Reshaping a nanobody against a bacterial acylphosphatase

The target, a bacterial acylphosphatase: MQDGPRTSLQARIQGRVQGVGFRFFVLREARGLGLTGTVANRPDGSVEVKAAGGREALEELLGRLRRGPTLSRVDHVEVQWDIPLPDMSEFTIEF

The starting binder, a nanobody of 113 residues: QVQLQESGGGLVQAGGSLRLSCAASGNVFANNDTGWYRQAPGKEREFVAAILPGGIVFYADSVKGRFTISRDNAKNTVYLQMNSLKPEDTAVYYCASNYGKYWGQGTQVTVSS

Co-folded model of the target and the binder:
Amino acid sequence: MQDGPRTSLQARIQGRVQGVGFRFFVLREARGLGLTGTVANRPDGSVEVKAAGGREALEELLGRLRRGPTLSRVDHVEVQWDIPLPDMSEFTIEF
Amino acid sequence: QVQLQESGGGLVQAGGSLRLSCAASGNVFANNDTGWYRQAPGKEREFVAAILPGGIVFYADSVKGRFTISRDNAKNTVYLQMNSLKPEDTAVYYCASNYGKYWGQGTQVTVSS
């Protein structure tokens, strides 16, 4: 069995992104792309996504985060690549 | 064709309960999330609860412990059981699918004190 290269990112999404189903949107999109990681609301009103998987899938996720669900307004997405993340077997919502 | 139809709204006193139903035509719920959103007068529409095809549920903090979302696959219907209702829950409640791509017409819930 061969481990392929994996990468990771952390994104912070600012805008009208809490109270609009954003974490649920991220959960569904990330799982559909085969990614692992977490999504959480932050006290400053932002949403934080930590994701790991293939580079192409992560770039696709970022595009979807910049759009967001229908009721959201995404003003800014800050991204850091190649961050250390624990091994995760699925994508979940953190509180 | 995809159509979502809410029912079960009404007037209820604080502390009471209502069960909302969202019936879908077609095979919407098998392949999509389904959720409930609400809009109070003069406010922006907000997320209430959602259920994924695999059964994972998620709730807004303001309704956790009081509201329960469920799905009946045989009836192609999603329910929102609302308990311990407060005047602040007064709103038009909308059923939506595919993270807000498809919407129902809404059902009014009014909670009097």

The site centres on a helical stretch of the target carrying R23, F24, F25 and R28, together with R16, the G19 to G21 loop, the P69 to L71 loop, I93 and F95. The binder meets it with all three CDR loops and part of its framework. Numbering runs sequentially along each chain and follows no antibody scheme. All structures and outcomes here are computed rather than measured, with each binding change reflecting how a prediction rates the variant's interface.

Does the binder mutation L52S leave predicted binding intact? Yes, and it improves it greatly. In CDR2, leucine lies against the target's F24 and R28, whereas serine keeps only R28. The binder's D33 now packs against R28 as well, while its N31 loses a backbone hydrogen bond to that arginine. A smaller side chain may give R28 room to settle beside D33. L52S is carried forward.

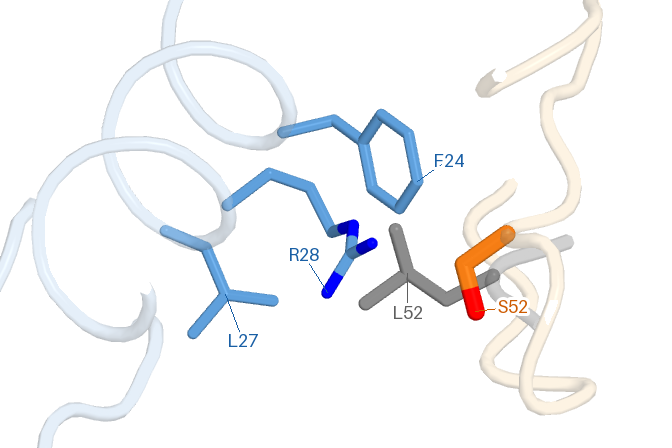
L52S near target F24, L27 and R28, with the old side chain gray, the new one orange and target residues blue. These views use one predicted model apiece and draw its polar contacts as dashes; the description keeps to bonds found in a majority of the models.

Following P53L+F58Y, how does the binder compare with the best design so far? It is predicted to bind far worse. In CDR2, P53 only grazes the target's R28, but F58 nestles among R23, F24, I93 and F95. The variant has no reliable placement on the target. A hydroxyl may suit that largely nonpolar patch poorly, or the loop may need its proline, and the pair is discarded.

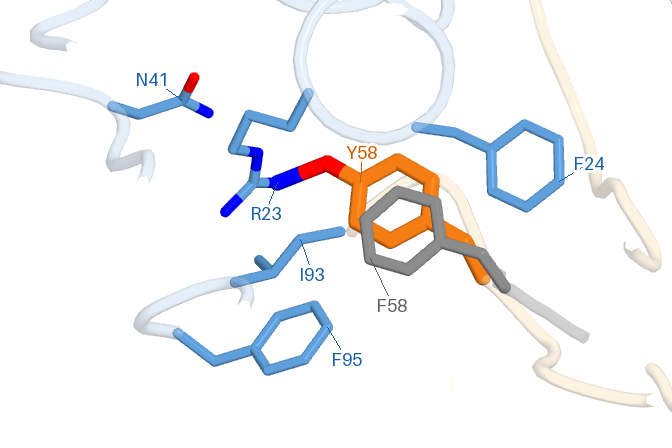
F58Y beside target R23, F24, N41, I93 and F95.

Would ordering I51L+Y99G mean giving up predicted binding? Yes, binding is expected to suffer, so neither mutation stays. Either residue at binder position 51 just brushes the target's F24. Y99, in CDR3, by now rests on target F24, F25 and P69 and hydrogen-bonds to T70 through its backbone. Glycine retains only some of that backbone bonding. The missing ring is the likelier cause, though it is not tested alone.

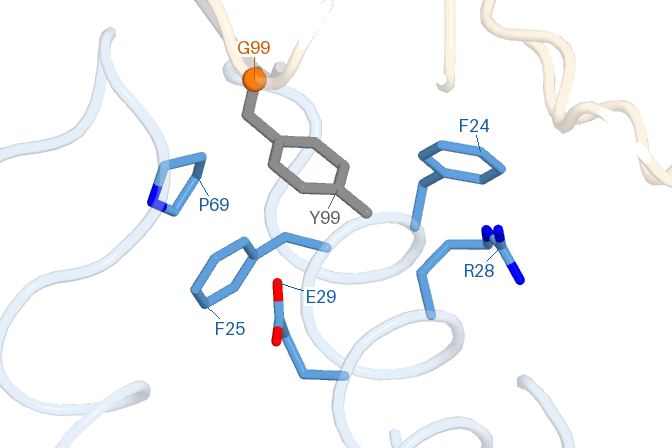
Y99G beside target F24, F25, R28, E29 and P69.

What change in predicted affinity results from I56F? It falls, and the mutation is dropped. The CDR2 isoleucine skims the target's F24, L27, R28 and R31. Phenylalanine presses on F24 and L27, and the binder's Y99 gains a hydrogen bond to target E29. These added contacts do not explain the decline.

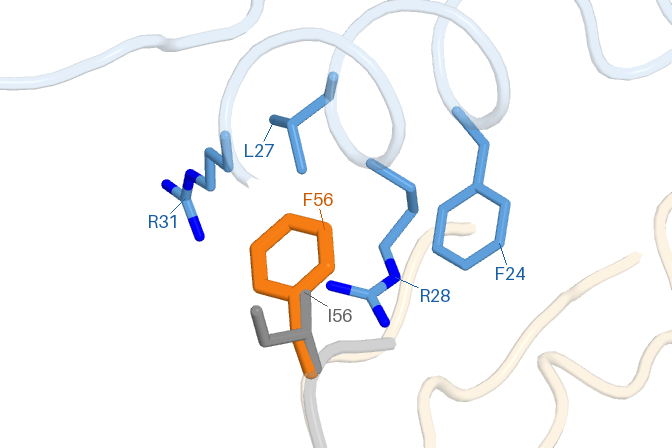
I56F near target F24, L27, R28 and R31.

Does I56L make the binder stickier in the prediction? No, it is about equally sticky. Leucine also turns glancing contact into packing against the target's F24 and L27. Since neither replacement helps, closer contact here seems to offer little, and I56 stays.

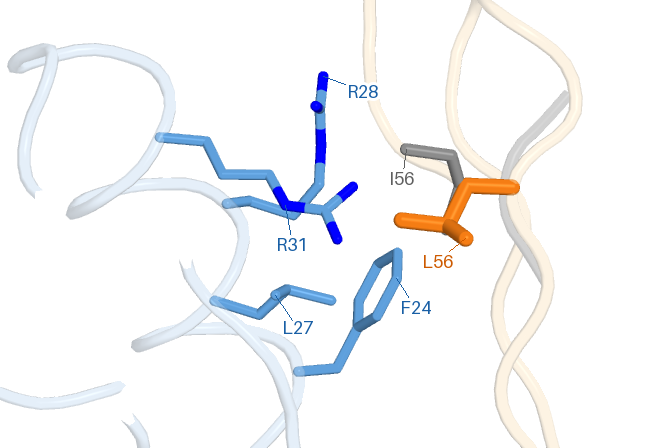
I56L near target F24, L27, R28 and R31.

Does predicted binding survive F58K+G100V? No, it is severely impaired, and the complex cannot be modelled with confidence. Lysine replaces the ring lying on the target's F24, I93 and F95 and would bring positive charge near R23. In CDR3, G100 makes a backbone hydrogen bond to target T70, which a branched valine could disturb. Either might be responsible, and neither is kept.

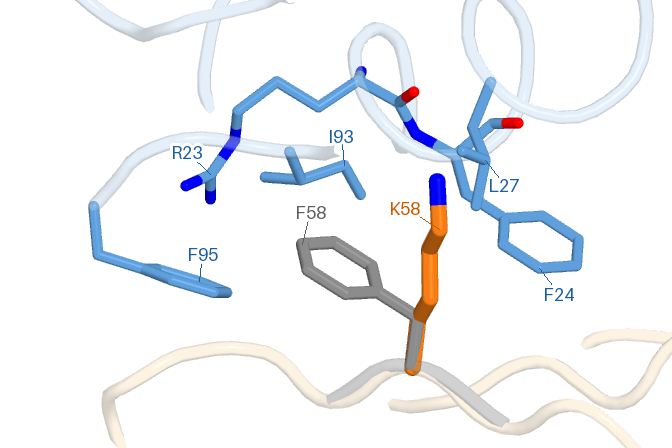
F58K, laid onto the earlier design's pose, beside target R23, F24, L27, I93 and F95.

How does S52K+G100E compare with the best design so far? Its predicted binding is much weaker, with no dependable bound arrangement. Lysine would put a long, positive side chain where serine touches the target's positive R28. Glutamate adds bulk and charge where the binder's backbone meets T70. The two effects cannot be separated, and both mutations are set aside.

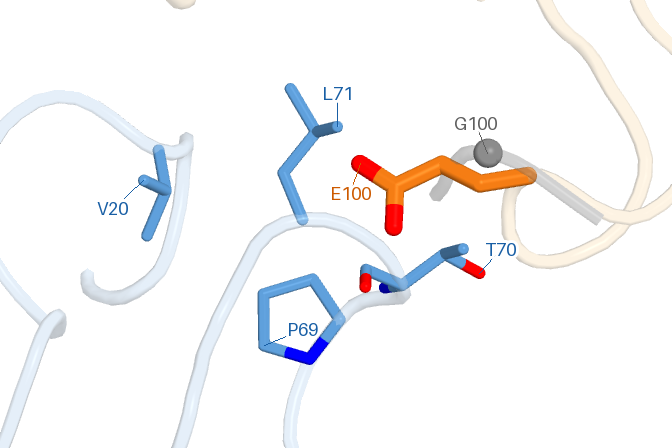
G100E, laid onto the earlier design's pose, near target V20, P69, T70 and L71.

If P53D+F58E goes on the order sheet, is binding expected to suffer? Yes, heavily, and the prediction finds no convincing pose. Acids near the target's R28 and R23 might look complementary, but glutamate cannot cover F24, I93 and F95 as a ring does. Every replacement of F58 so far has fared badly, which suggests it matters, although each came with a second mutation. P53 and F58 remain.

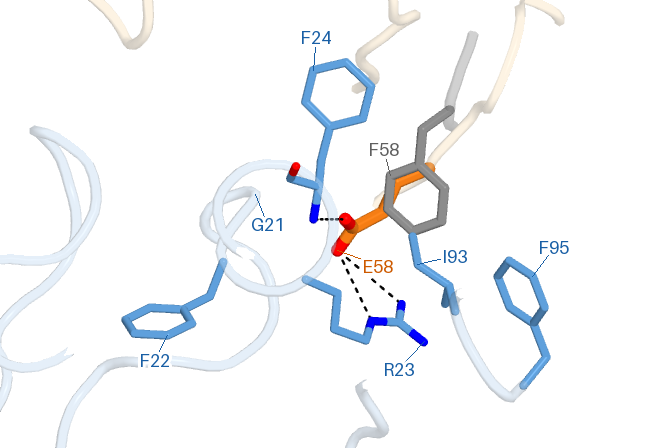
F58E among target G21, F22, R23, F24, I93 and F95.

What happens to predicted affinity with D33E+I51T? It falls steeply, and the pair is rejected. D33, in CDR1, packs on the target's F24 and R28 and forms a salt bridge with R28. Glutamate keeps the charge but holds only F24, while the binder's Y99 picks up contact with R28. T51, like isoleucine, hardly reaches F24. The lost salt bridge suggests that the acid's length matters, though threonine could also unsettle the binder's core.

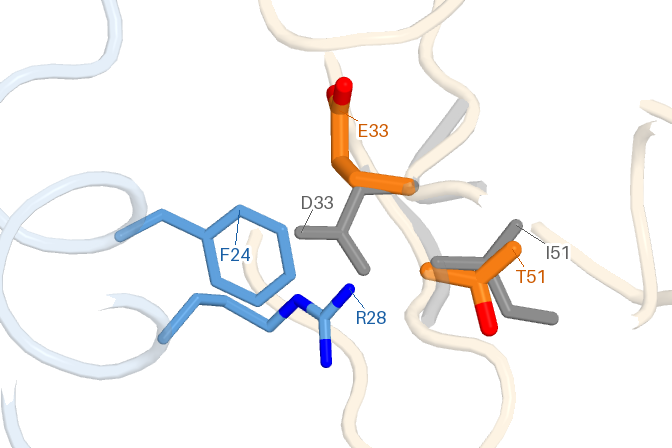
D33E+I51T near target F24 and R28.

Is the binder predicted to be stickier with S52R? No, it is far less sticky and has no trustworthy pose. This mutation stands alone, so the cost belongs to position 52. Arginine probably crowds and repels the target's R28, a reading that fits serine's advantage over leucine and the earlier lysine result. Serine stays.

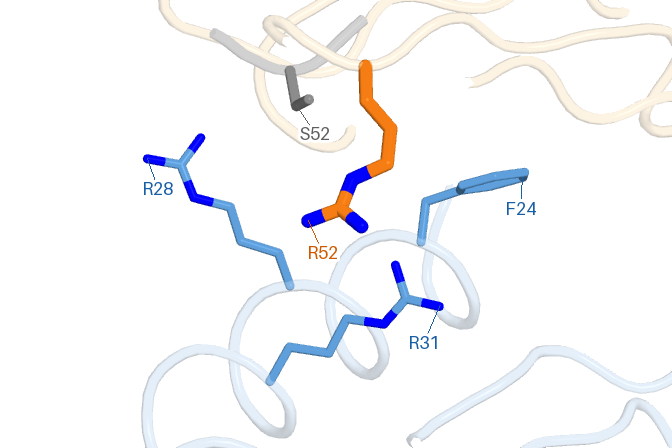
S52R beside target F24, R28 and R31.

Does N98Y leave predicted binding intact? No, it impairs it sharply and is dropped. Neither asparagine nor tyrosine at this CDR3 position touches the target consistently, so the contacts offer no explanation. The larger residue might reshape the loop that presents Y99 and G100.

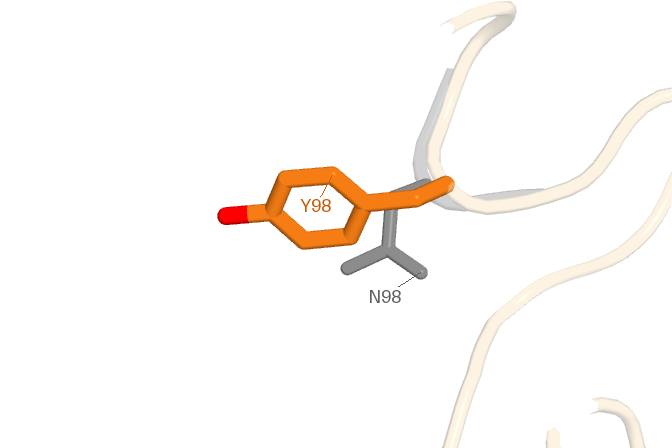
N98Y, with no target residue close enough to be drawn.

Following Y99D, how does the binder compare with the best design so far? It is modelled as binding far worse, with no settled position on the target. Aspartate removes the ring covering the target's F24, F25 and P69 and offers that nonpolar surface a charge. Along with the glycine variant, this points to a need for hydrophobic coverage, and the mutation is discarded.

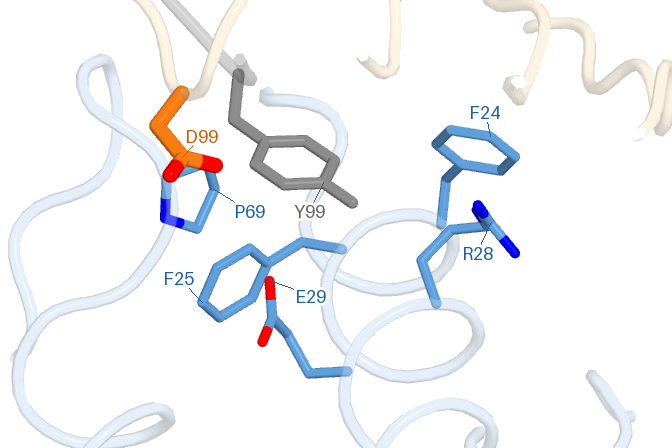
Y99D, laid onto the earlier design's pose, near target F24, F25, R28, E29 and P69.

Before D33F is ordered, should we expect it to hurt binding? Yes, predicted binding suffers greatly, and no credible complex emerges. Phenylalanine might seem a good partner for the target's F24, but it is much larger than aspartate and cannot form the salt bridge with R28. As with glutamate, a short acid appears to fit better, so D33 is retained.

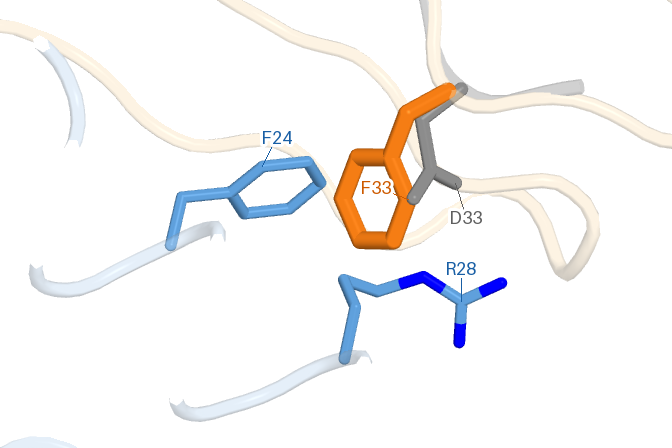
D33F, laid onto the earlier design's pose, beside target F24 and R28.

Which way does predicted affinity move with D33G+Y99F? It drops a long way, leaving the binder's placement uncertain. Glycine gives up the side chain that pairs with the target's R28, while phenylalanine removes only the hydroxyl from the ring lying on F24, F25 and P69. Earlier results at position 33 make glycine the stronger suspect. The pair is not adopted.

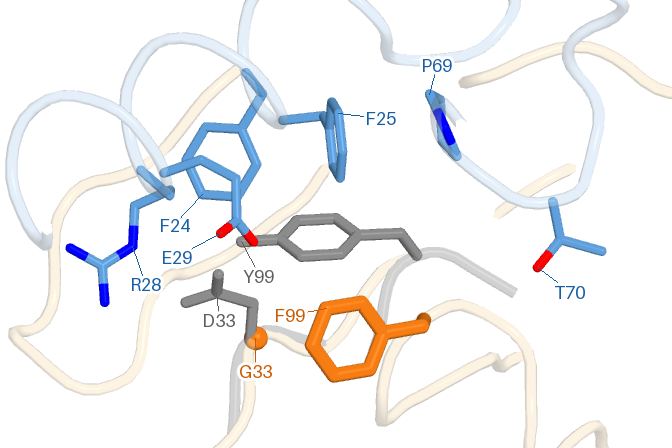
Y99F with D33G, laid onto the earlier design's pose, near target F24, F25, R28, E29, P69 and T70.

Does N31S+Y99F make the modelled binder stickier? Yes, it is stickier, and both mutations are carried forward. Position 31, in CDR1, has no lasting target contact before or after. F99 preserves the packing on the target's F24, F25 and P69 and the backbone bonds to T70, and adds packing on R28. A plain ring may suit this surface better, though N31S could share the credit. The result also points more firmly to D33G in the previous trial.

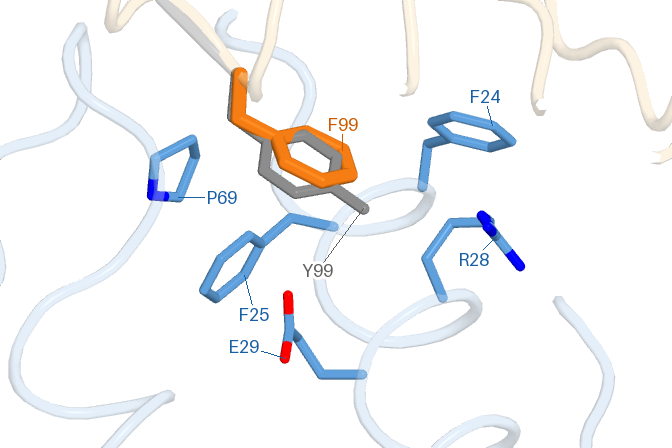
Y99F beside target F24, F25, R28, E29 and P69.

Is predicted binding preserved after F99W+K101R? No, it is greatly weakened, and both are dropped. Tryptophan still covers the target's F24, F25 and P69, but loses R28 and the backbone-to-backbone bond with T70. R101 lacks lysine's faint contact with T70. The binder's D33 also comes off F24, and its G100 loses the bond to T70. An oversized ring may displace the loop, although K101R could contribute.

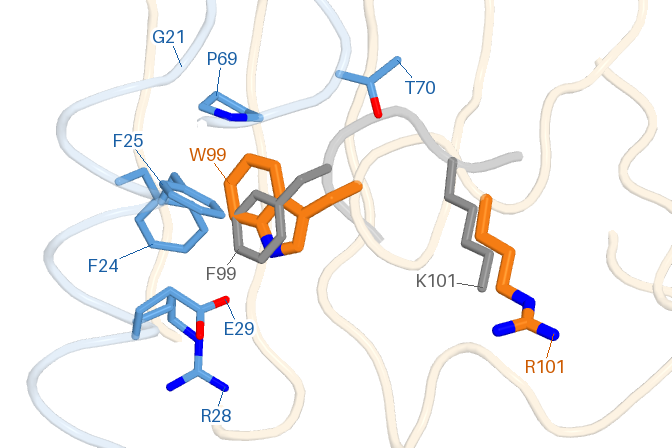
F99W+K101R near target G21, F24, F25, R28, E29, P69 and T70.

How does F29S+T34V measure up to the best design so far? It is predicted to bind better, and both mutations are kept. Neither CDR1 position makes steady contact with the target in either form, so the contacts do not account for the gain. The pair may help position the nearby D33, but neither mutation is isolated.

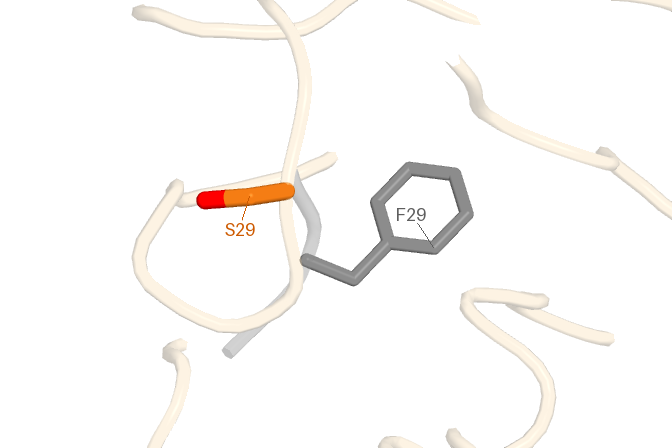
F29S, with the old binder laid onto the new pose and no target residue near enough to be drawn.

Would adding S52R to this updated design hurt predicted binding? Yes, it suffers badly, and again no reliable pose is found. The intervening mutations have not made arginine acceptable where serine rests against the target's R28, consistent with a local conflict of size and charge. Serine remains.

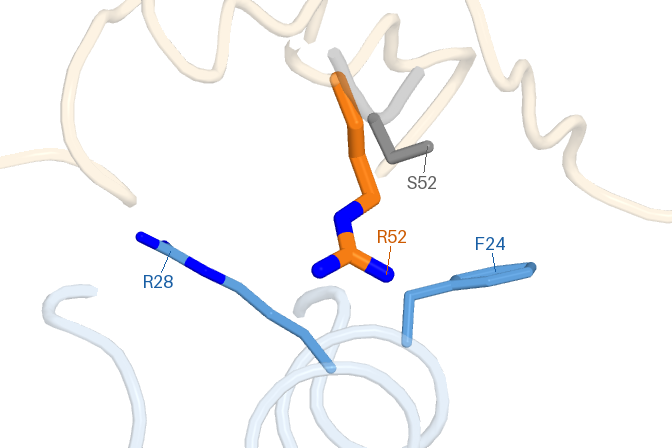
S52R beside target F24 and R28.

The best design overall carries F29S+N31S+T34V+L52S+Y99F, has a confidently modelled interface and is predicted to bind far better than the start. Its sequence is: QVQLQESGGGLVQAGGSLRLSCAASGNVSASNDVGWYRQAPGKEREFVAAISPGGIVFYADSVKGRFTISRDNAKNTVYLQMNSLKPEDTAVYYCASNFGKYWGQGTQVTVSS

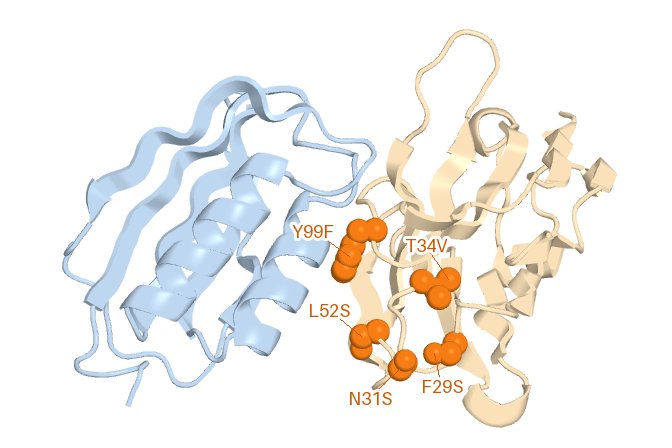
The whole final complex, with the target pale blue, the binder pale orange and side chains that differ from the start as orange spheres.

The predictions favor a binder that surrounds the target's F24 and R28. At binder position 33 they favor a short acid that pairs with R28, and at 52 a small, neutral serine. Phenylalanine at 99 covers target F24, F25, R28 and P69, while the backbone there and at G100 bonds to T70. Phenylalanine at 58 covers R23, F24, I93 and F95, though the evidence for it, as for G100, comes only from paired mutations.

The remaining contacts persist but are never varied. The binder's A50 meets target F24, E44 forms a salt bridge with R16, R45 bonds to R16 through backbone, F47 lies along G19 to G21, and Y37, R45 and W103 pack on L71.

The predictions argue against long, positive side chains at 52, replacing D33 even with another acid, putting charge in place of either phenylalanine, and shrinking or greatly enlarging the ring at 99. They also disfavor extra bulk at 56 and tyrosine at 98, a reminder that more contact need not help and that residues away from the target can still matter.